The target was chemotaxis protein CheC from Simiduia.

Target sequence: MSYPLPFSETHRDCLQEVANVAMGAAAESLADYVGGFVELPIPVIRYLAPNQLYEGLIEQHGECQVSAGVQAFAGENGAAYAMVVVSDESLLALAKARQLTLDDLEVEQNLVRALTATITETCLTMMAELSGREFTFEPLFIAGMHEPLANLHLDDLVSLDFVTSVEICYTLENSPFACDLLLLFPETLNQPLLDLLDQILAQ

Starting nanobody (numbered sequentially along the chain): DVQLQASGGGSVQAGGSLRLSCVASQNIFSVSADGWYRQVPGSQRERVALIFRARTQYAGSVEGRFTISRDNAKNSIYLQMNNLKPEDSAVYYCRAVNRGSYWGQGTQVTVSS

Co-folded model of the target and the binder:
Amino acid sequence: MSYPLPFSETHRDCLQEVANVAMGAAAESLADYVGGFVELPIPVIRYLAPNQLYEGLIEQHGECQVSAGVQAFAGENGAAYAMVVVSDESLLALAKARQLTLDDLEVEQNLVRALTATITETCLTMMAELSGREFTFEPLFIAGMHEPLANLHLDDLVSLDFVTSVEICYTLENSPFACDLLLLFPETLNQPLLDLLDQILAQ
Amino acid sequence: DVQLQASGGGSVQAGGSLRLSCVASQNIFSVSADGWYRQVPGSQRERVALIFRARTQYAGSVEGRFTISRDNAKNSIYLQMNNLKPEDSAVYYCRAVNRGSYWGQGTQVTVSS
Repeated sequence: MSYPLPFSETHRDCLQEVANVAMGAAAESLADYVGGFVELPIPVIRYLAPNQLYEGLIEQHGECQVSAGVQAFAGENGAAYAMVVVSDESLLALAKARQLTLDDLEVEQNLVRALTATITETCLTMMAELSGREFTFEPLFIAGMHEPLANLHLDDLVSLDFVTSVEICYTLENSPFACDLLLLFPETLNQPLLDLLDQILAQ
Repeated sequence: DVQLQASGGGSVQAGGSLRLSCVASQNIFSVSADGWYRQVPGSQRERVALIFRARTQYAGSVEGRFTISRDNAKNSIYLQMNNLKPEDSAVYYCRAVNRGSYWGQGTQVTVSS
């Protein structure tokens, strides 16, 4: 269960439109990278308390071990995070699609970095273009490899604040591959996000 | 299932004008980010114009000369290209992005000196 968004219905709808476009563009980049057809889900927007960050991912991944890459991006008023989460089964499926053998941890880490970069670069570039903003990007980092979800320490990313999350699960037709993209906007970014949405709506 | 059909290319002399059209098989442009891209052989596609809701953006090389517009009643977007230069010669593609990405087949624009 999520909390009511701190946004008007009009702002929520605008954010949904931006997410649809940005995450749809990222789906195309993912499809090109894996050489398959990515199904076109609808992104989900939620307002989550700190203790709820894992609940959605647990519902999707159960108790499976996951690997995660993180791209921090910043505007004028602080950082938000784009996180890509992939199960061990999906990482293996991706390796097969890329004709790679997962024979050491460095190969696996590089695959997770490449997957994360492929998705986040397109998604965040499109968001910047739609909003007329520029983002700065921190170096991409691995939040965890082959770990239970709780070991990703997501609460460290958002400083125990409420979070606006924008989430999508990409799946491939005829493949066990799936991965999640989460955009996490800490509560300190609520007003900057509203200002961005107001700028889009003023047109 | 959405198909985009680009048209309106051709040959013109430098300083001339062309208007490109892109027609969608379904009403998609009202909810998408739409654009025009161009490509010369051996290069990557370059976005020249984008429209999202009422916002427009242009590449610096075409700003002031090109105008993107949308007519939802006709399921169409357009690119008005004025004061054309030889470096504008390329294949022009339209694109619509919503929950996926759709591309037109392209239309050739050739600008001679």

All structures and binding effects here are computed predictions, and none should be read as an experimental finding.

In the first variant, F52Y appeared to badly compromise predicted binding. The binder's F52, in CDR2, had rested against the target's V18, L130 and I200, three greasy side chains on helices. With tyrosine, no reliable pose emerged. The only addition was a hydroxyl, which may have found neither room nor a hydrogen-bond partner in that patch. The starting design remained the parent.

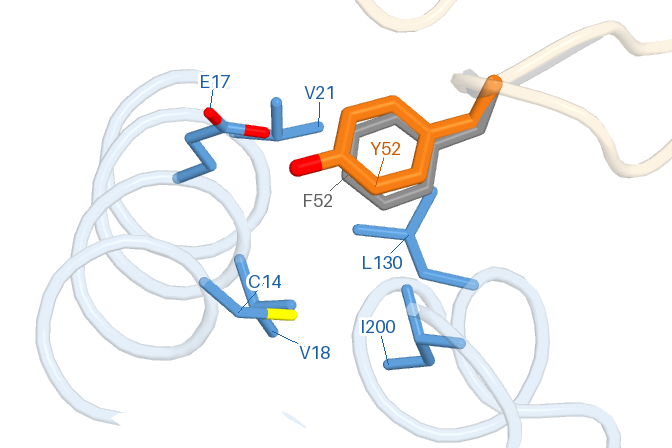
F52Y laid onto the parent's pose near the target's V18, L130 and I200, with the old side chain in gray, the new one in orange and target residues in blue. Here and below, any dashes link polar atoms that lie close in one sampled model; some don't hold up in repeat predictions, and the text doesn't count them.

Adding S101P was expected to make binding weaker. This CDR3 serine had leaned on the target's E28 and hydrogen-bonded to it, and the proline variant could not be placed with confidence. Proline has no hydrogen to donate and also restricts the backbone, so either the lost bond or a reshaped loop could have been responsible. The serine stayed.

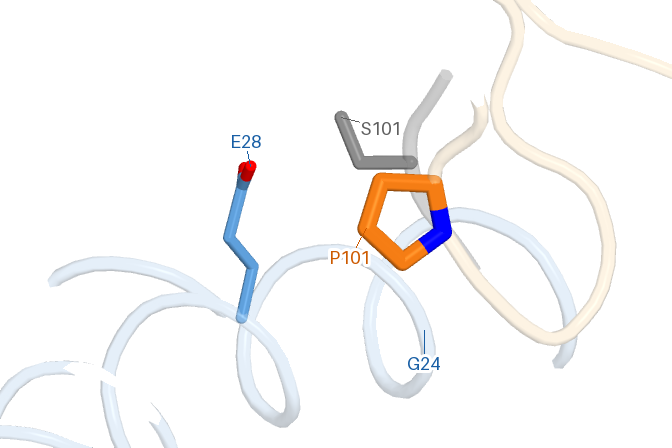
S101P beside the target's G24 and E28.

With Q57H, the nanobody was predicted to bind about as well as the parent. In CDR2, Q57 had both touched the target's E129 and hydrogen-bonded to its backbone. Histidine kept the contact without the bond, while the binder's F52 lost touch with the target's I200. That hydrogen bond seemed dispensable, but the replacement offered no gain and was dropped.

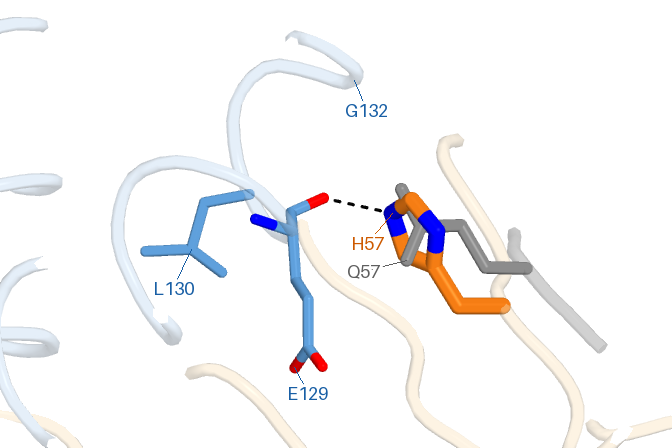
Q57H with the target's E129, L130 and G132.

Q57R looked like an improvement in predicted binding. Arginine also gave up the glutamine's hydrogen bond, and it only grazed the target's A128, E129 and G132, so direct contacts did not explain the gain. A positive charge near the acidic E129 may have helped, since electrostatic attraction works without close packing. This variant became the parent.

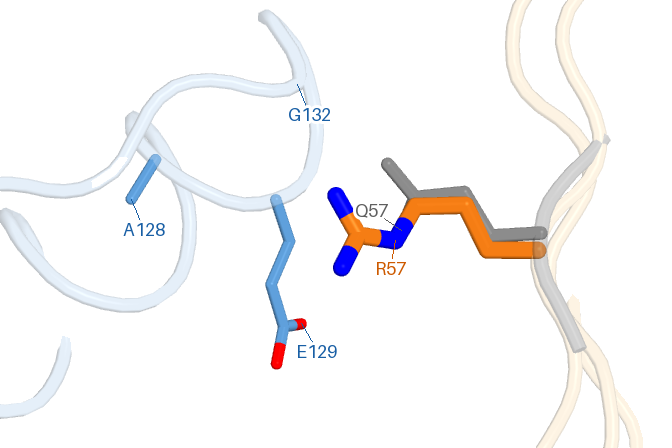
Q57R near the target's A128, E129 and G132.

For the F52I+R57E+S101N variant, predicted affinity declined sharply, and no dependable pose was found. The binder traded its aromatic ring against the target's V18 and L130 for a smaller branched group, put a negative charge near the target's E129, and altered the serine bonded to the target's E28. Any of these could have hurt, and the blame could not be divided. None was kept.

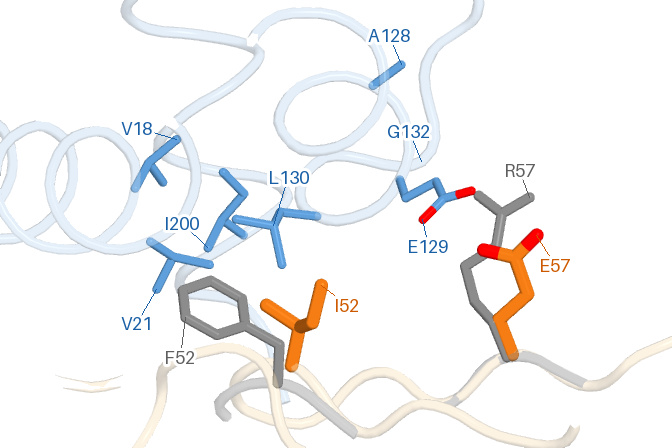
F52I and R57E laid onto the parent's pose, near the target's V18, V21, E129, L130 and I200.

V31T appeared to be neutral for predicted binding. Neither valine nor threonine at this CDR1 position made a consistent contact with the target. The two are nearly the same shape, and exchanging a methyl for a hydroxyl probably mattered little so far from a partner. The parent kept its valine.

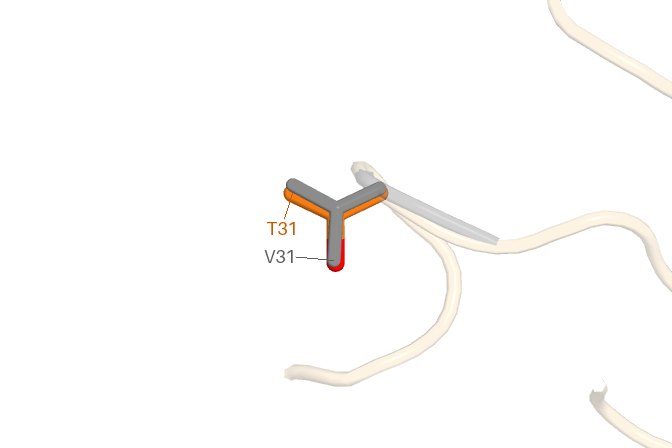
V31T, with no target residue close enough to be drawn.

Introducing N98D+R99I+S101F into CDR3 was expected to weaken binding. The binder's N98 had only brushed the target's N20 and V21, whereas D98 made a backbone-to-backbone hydrogen bond with V21. I99 kept the arginine's contact with the target's N20 but lost I42. F101 lay against the target's A27 and E28 without the serine's hydrogen bond, and the binder's V97 picked up the target's G24. The new contacts evidently did not make up for what was lost, though no single replacement could be faulted. All three were discarded.

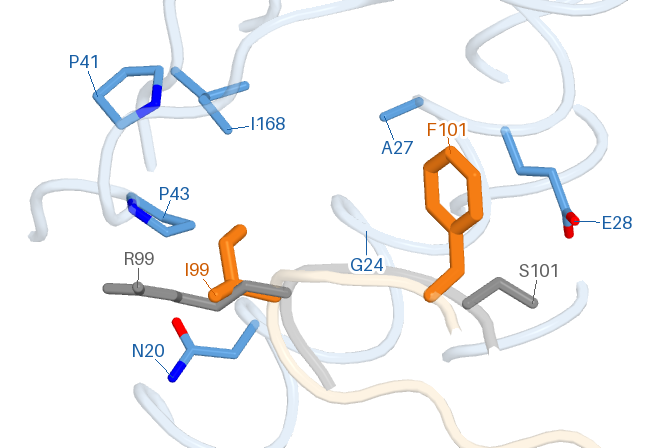
R99I and S101F among the target's N20, G24, A27, E28 and P41.

With V97M, modelled binding was about the same as the parent's. In CDR3, V97 had sat against the target's V21 and A25, and the longer methionine kept V21 while reaching M126 in place of A25. The binder's R57 settled against the target's E129, and its R99 gained a hydrogen bond to the backbone of the target's L40. Meanwhile, the target's E28 lost its packing with the binder's S101 and its hydrogen bond with the binder's W103. Gains and losses may have cancelled, and the parent was unchanged.

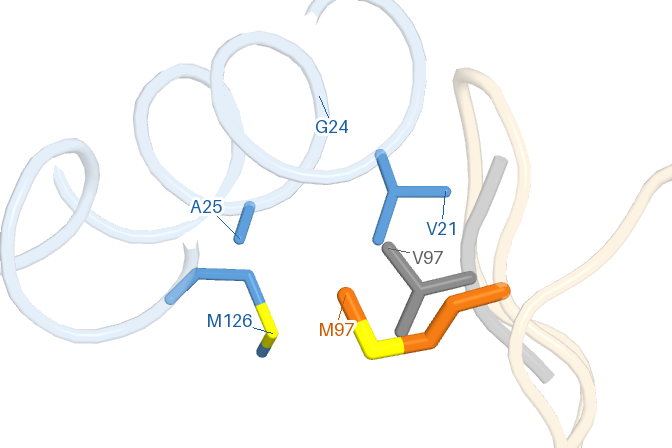
V97M with the target's V21, G24, A25 and M126.

S101R looked like a big step backward in the predictions. Arginine might seem a natural partner for the target's E28, but exchanging the small, hydrogen-bonded serine for it left no trustworthy pose. Together with the proline result, this suggested that the loop needed something compact and conformationally undemanding here, more than it needed a complementary charge. Serine was retained.

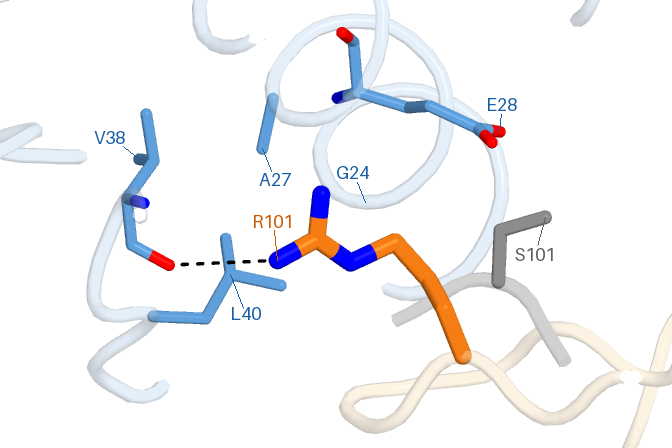
S101R near the target's G24, A27, E28, V38 and L40.

For the R99Y variant, computed affinity fell steeply. The binder's R99 had stretched between the target's N20, on a helix, and I42, on a loop. The tyrosine variant had no well-defined placement. A rigid ring may have been unable to follow the path taken by arginine's flexible chain, and it also removed the charge. The replacement was rejected.

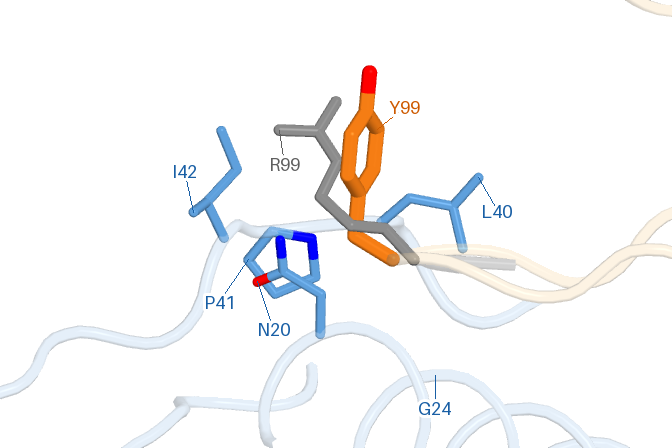
R99Y beside the target's N20, L40, P41 and I42.

G100A appeared to boost predicted binding. This CDR3 glycine had been only in glancing contact with the target's G24 and L40, and alanine's methyl group nestled against L40. That small hydrophobic contact may have helped, as may the reduced flexibility of a loop with one less glycine. The variant became the parent, carrying Q57R with it.

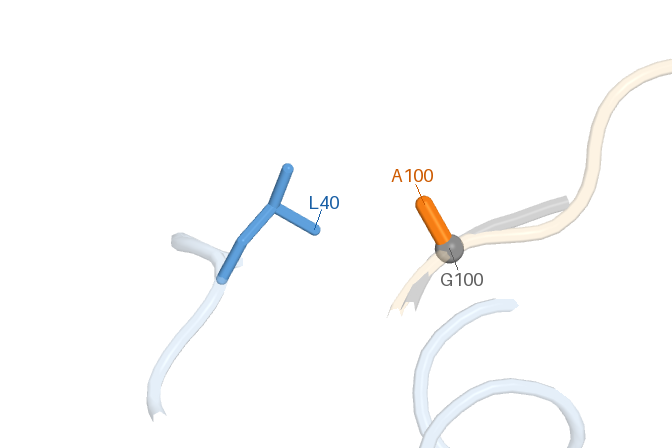
G100A next to the target's L40.

Adding R55I was expected to make little difference to binding. In the parent, this CDR2 arginine hydrogen-bonded to the backbone of the target's S131. Isoleucine instead made a hydrophobic contact with the target's I200, while the binder's L50 came away from the target's E129. It seemed an even trade of polar for nonpolar contact, and the parent stood.

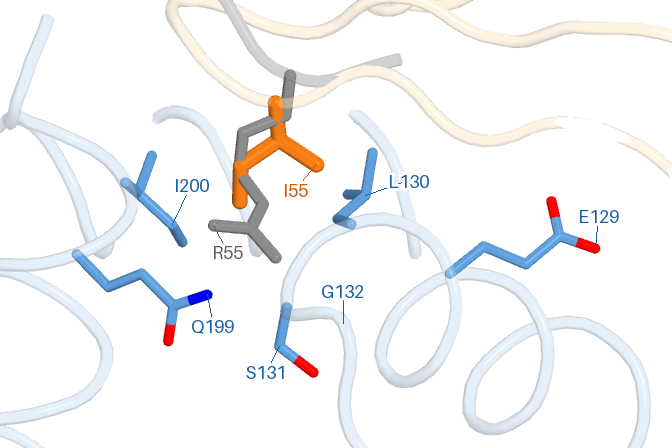
R55I with the target's L130, S131, G132 and I200.

With R99H, the nanobody was predicted to bind far more loosely. By this point the binder's R99 also hydrogen-bonded to the backbone of the target's L40. Histidine touched the target's N20, L40 and I42 but did not make that bond. The binder's V97 gained the target's G24, while its L50 and F52 lost the target's E129 and I200, respectively. As with tyrosine, a ring seemed a poor stand-in for a long, flexible, charged chain, even though it touched the same surface. Arginine stayed.

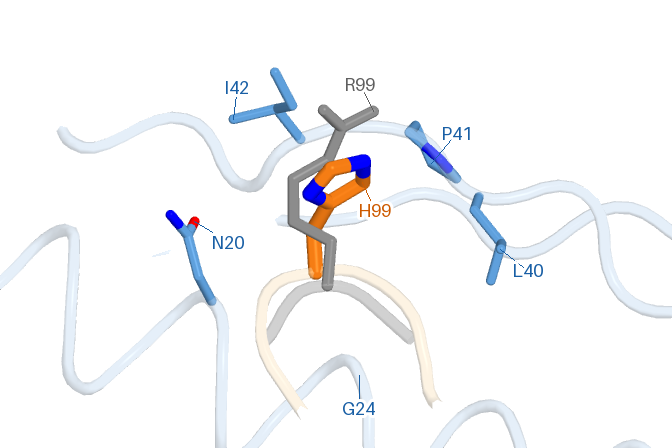
R99H among the target's N20, G24, L40, P41 and I42.

R53K+R55I+V97M looked like a major improvement in predicted binding. In CDR2, K53 preserved the arginine's salt bridge to the target's E17 and added contacts with C14 and I200. I55 gave up the hydrogen bond to the target's S131 and spread across L130, S131, G132 and I200. In CDR3, M97 again exchanged the target's A25 for M126 while holding V21.

The neighbors shifted too. The binder's V31 met the target's E17, and its A54 left the target's Q203 to contact A202 and form a backbone-to-backbone hydrogen bond with I200. The binder's A100 lost the target's L40, and its S101 lost the bond to the target's E28, which suggested that bond was not essential. R55I and V97M had each been neutral alone, and R53K was never tried alone, so the gain could have come from the lysine or from the combination. Closer seating of CDR2 against the target's C-terminal end was a plausible reason. All three entered the new parent.

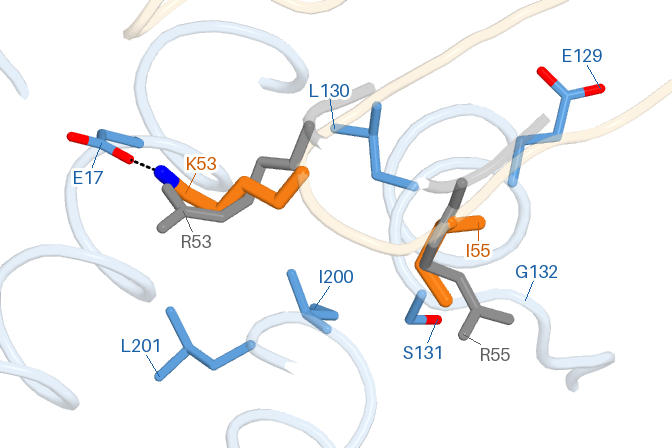
R53K and R55I near the target's E17, L130, S131, G132 and I200.

For the A33I variant, predicted affinity dropped heavily. This CDR1 alanine had fitted against the target's V21, and isoleucine left the complex without a credible pose. Both side chains are hydrophobic, so size was the likely problem: a bulky branched group may have held the surfaces apart. The alanine remained.

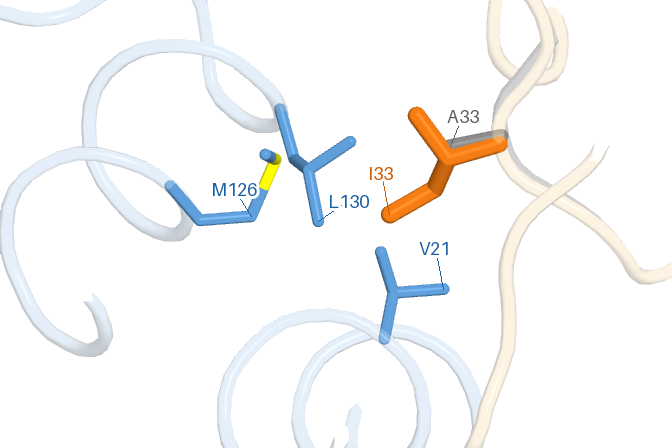
A33I laid onto the parent's pose by the target's V21, M126 and L130.

R99S appeared to compromise predicted binding. Serine only skimmed the target's N20, G24, L40 and I42, losing both the arginine's packing and its hydrogen bond to the L40 backbone. It was probably too short to span the site. Neither rings nor a small polar group had matched arginine, which was kept.

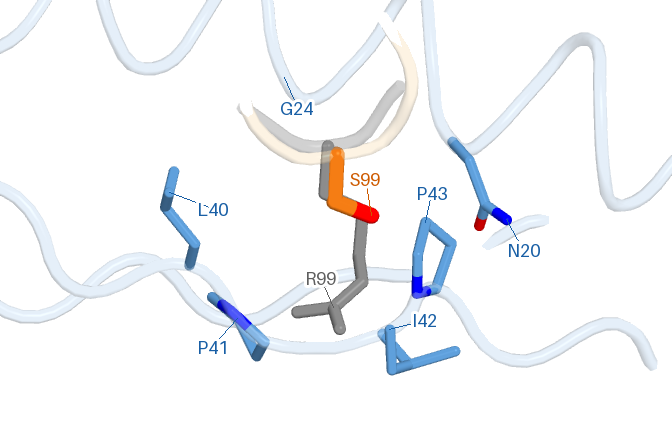
R99S near the target's N20, G24, L40 and I42.

Making the I55L replacement was expected to weaken binding. Leucine kept the isoleucine's contacts with the target's S131 and I200 but lost L130 and G132, and the binder's K53 slipped away from the target's C14. The two residues are isomers, so isoleucine's branch close to the backbone probably suited this surface better. The parent was retained.

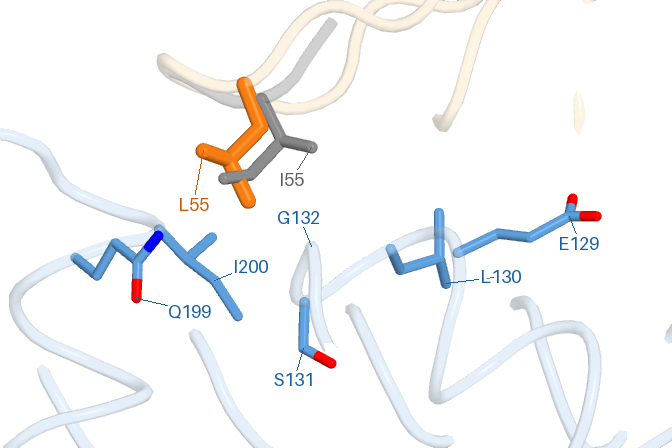
I55L with the target's L130, S131, G132 and I200.

The best design overall carried R53K+R55I+Q57R+V97M+G100A. It had a confidently modelled interface and was predicted to bind far better than the starting nanobody.

Final sequence: DVQLQASGGGSVQAGGSLRLSCVASQNIFSVSADGWYRQVPGSQRERVALIFKAITRYAGSVEGRFTISRDNAKNSIYLQMNNLKPEDSAVYYCRAMNRASYWGQGTQVTVSS

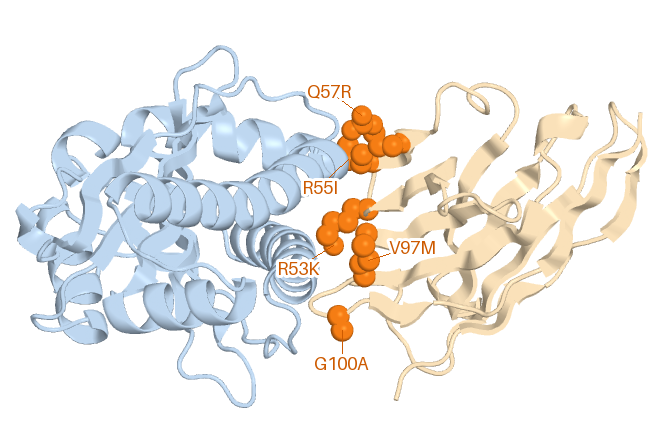
The final complex, with the target in pale blue, the binder in pale orange and the side chains that differ from the start as orange spheres.

The predictions favored a closely fitted hydrophobic center on the target's V18, V21, M126, L130 and I200. On the binder, that meant phenylalanine at 52, a small alanine at 33, and valine or methionine at 97. Isoleucine at 55 covered the target's L130 to G132 and I200, paying off only in the company of K53 and M97, while the backbone of the binder's A54 bonded to that of I200.

Around this center, they favored positive side chains facing the target's acids: K53 at E17, R95 at E28, and R47 and R57 at E129, although R47 and R95 were never varied. In CDR3, they preferred a long arginine at 99 to reach the target's N20, I42 and L40 backbone, followed by a compact alanine at 100 and serine at 101. The choices they disfavored were a hydroxyl on the ring at 52, bulk at 33, leucine for isoleucine at 55, rings or short side chains at 99, and proline or arginine at 101.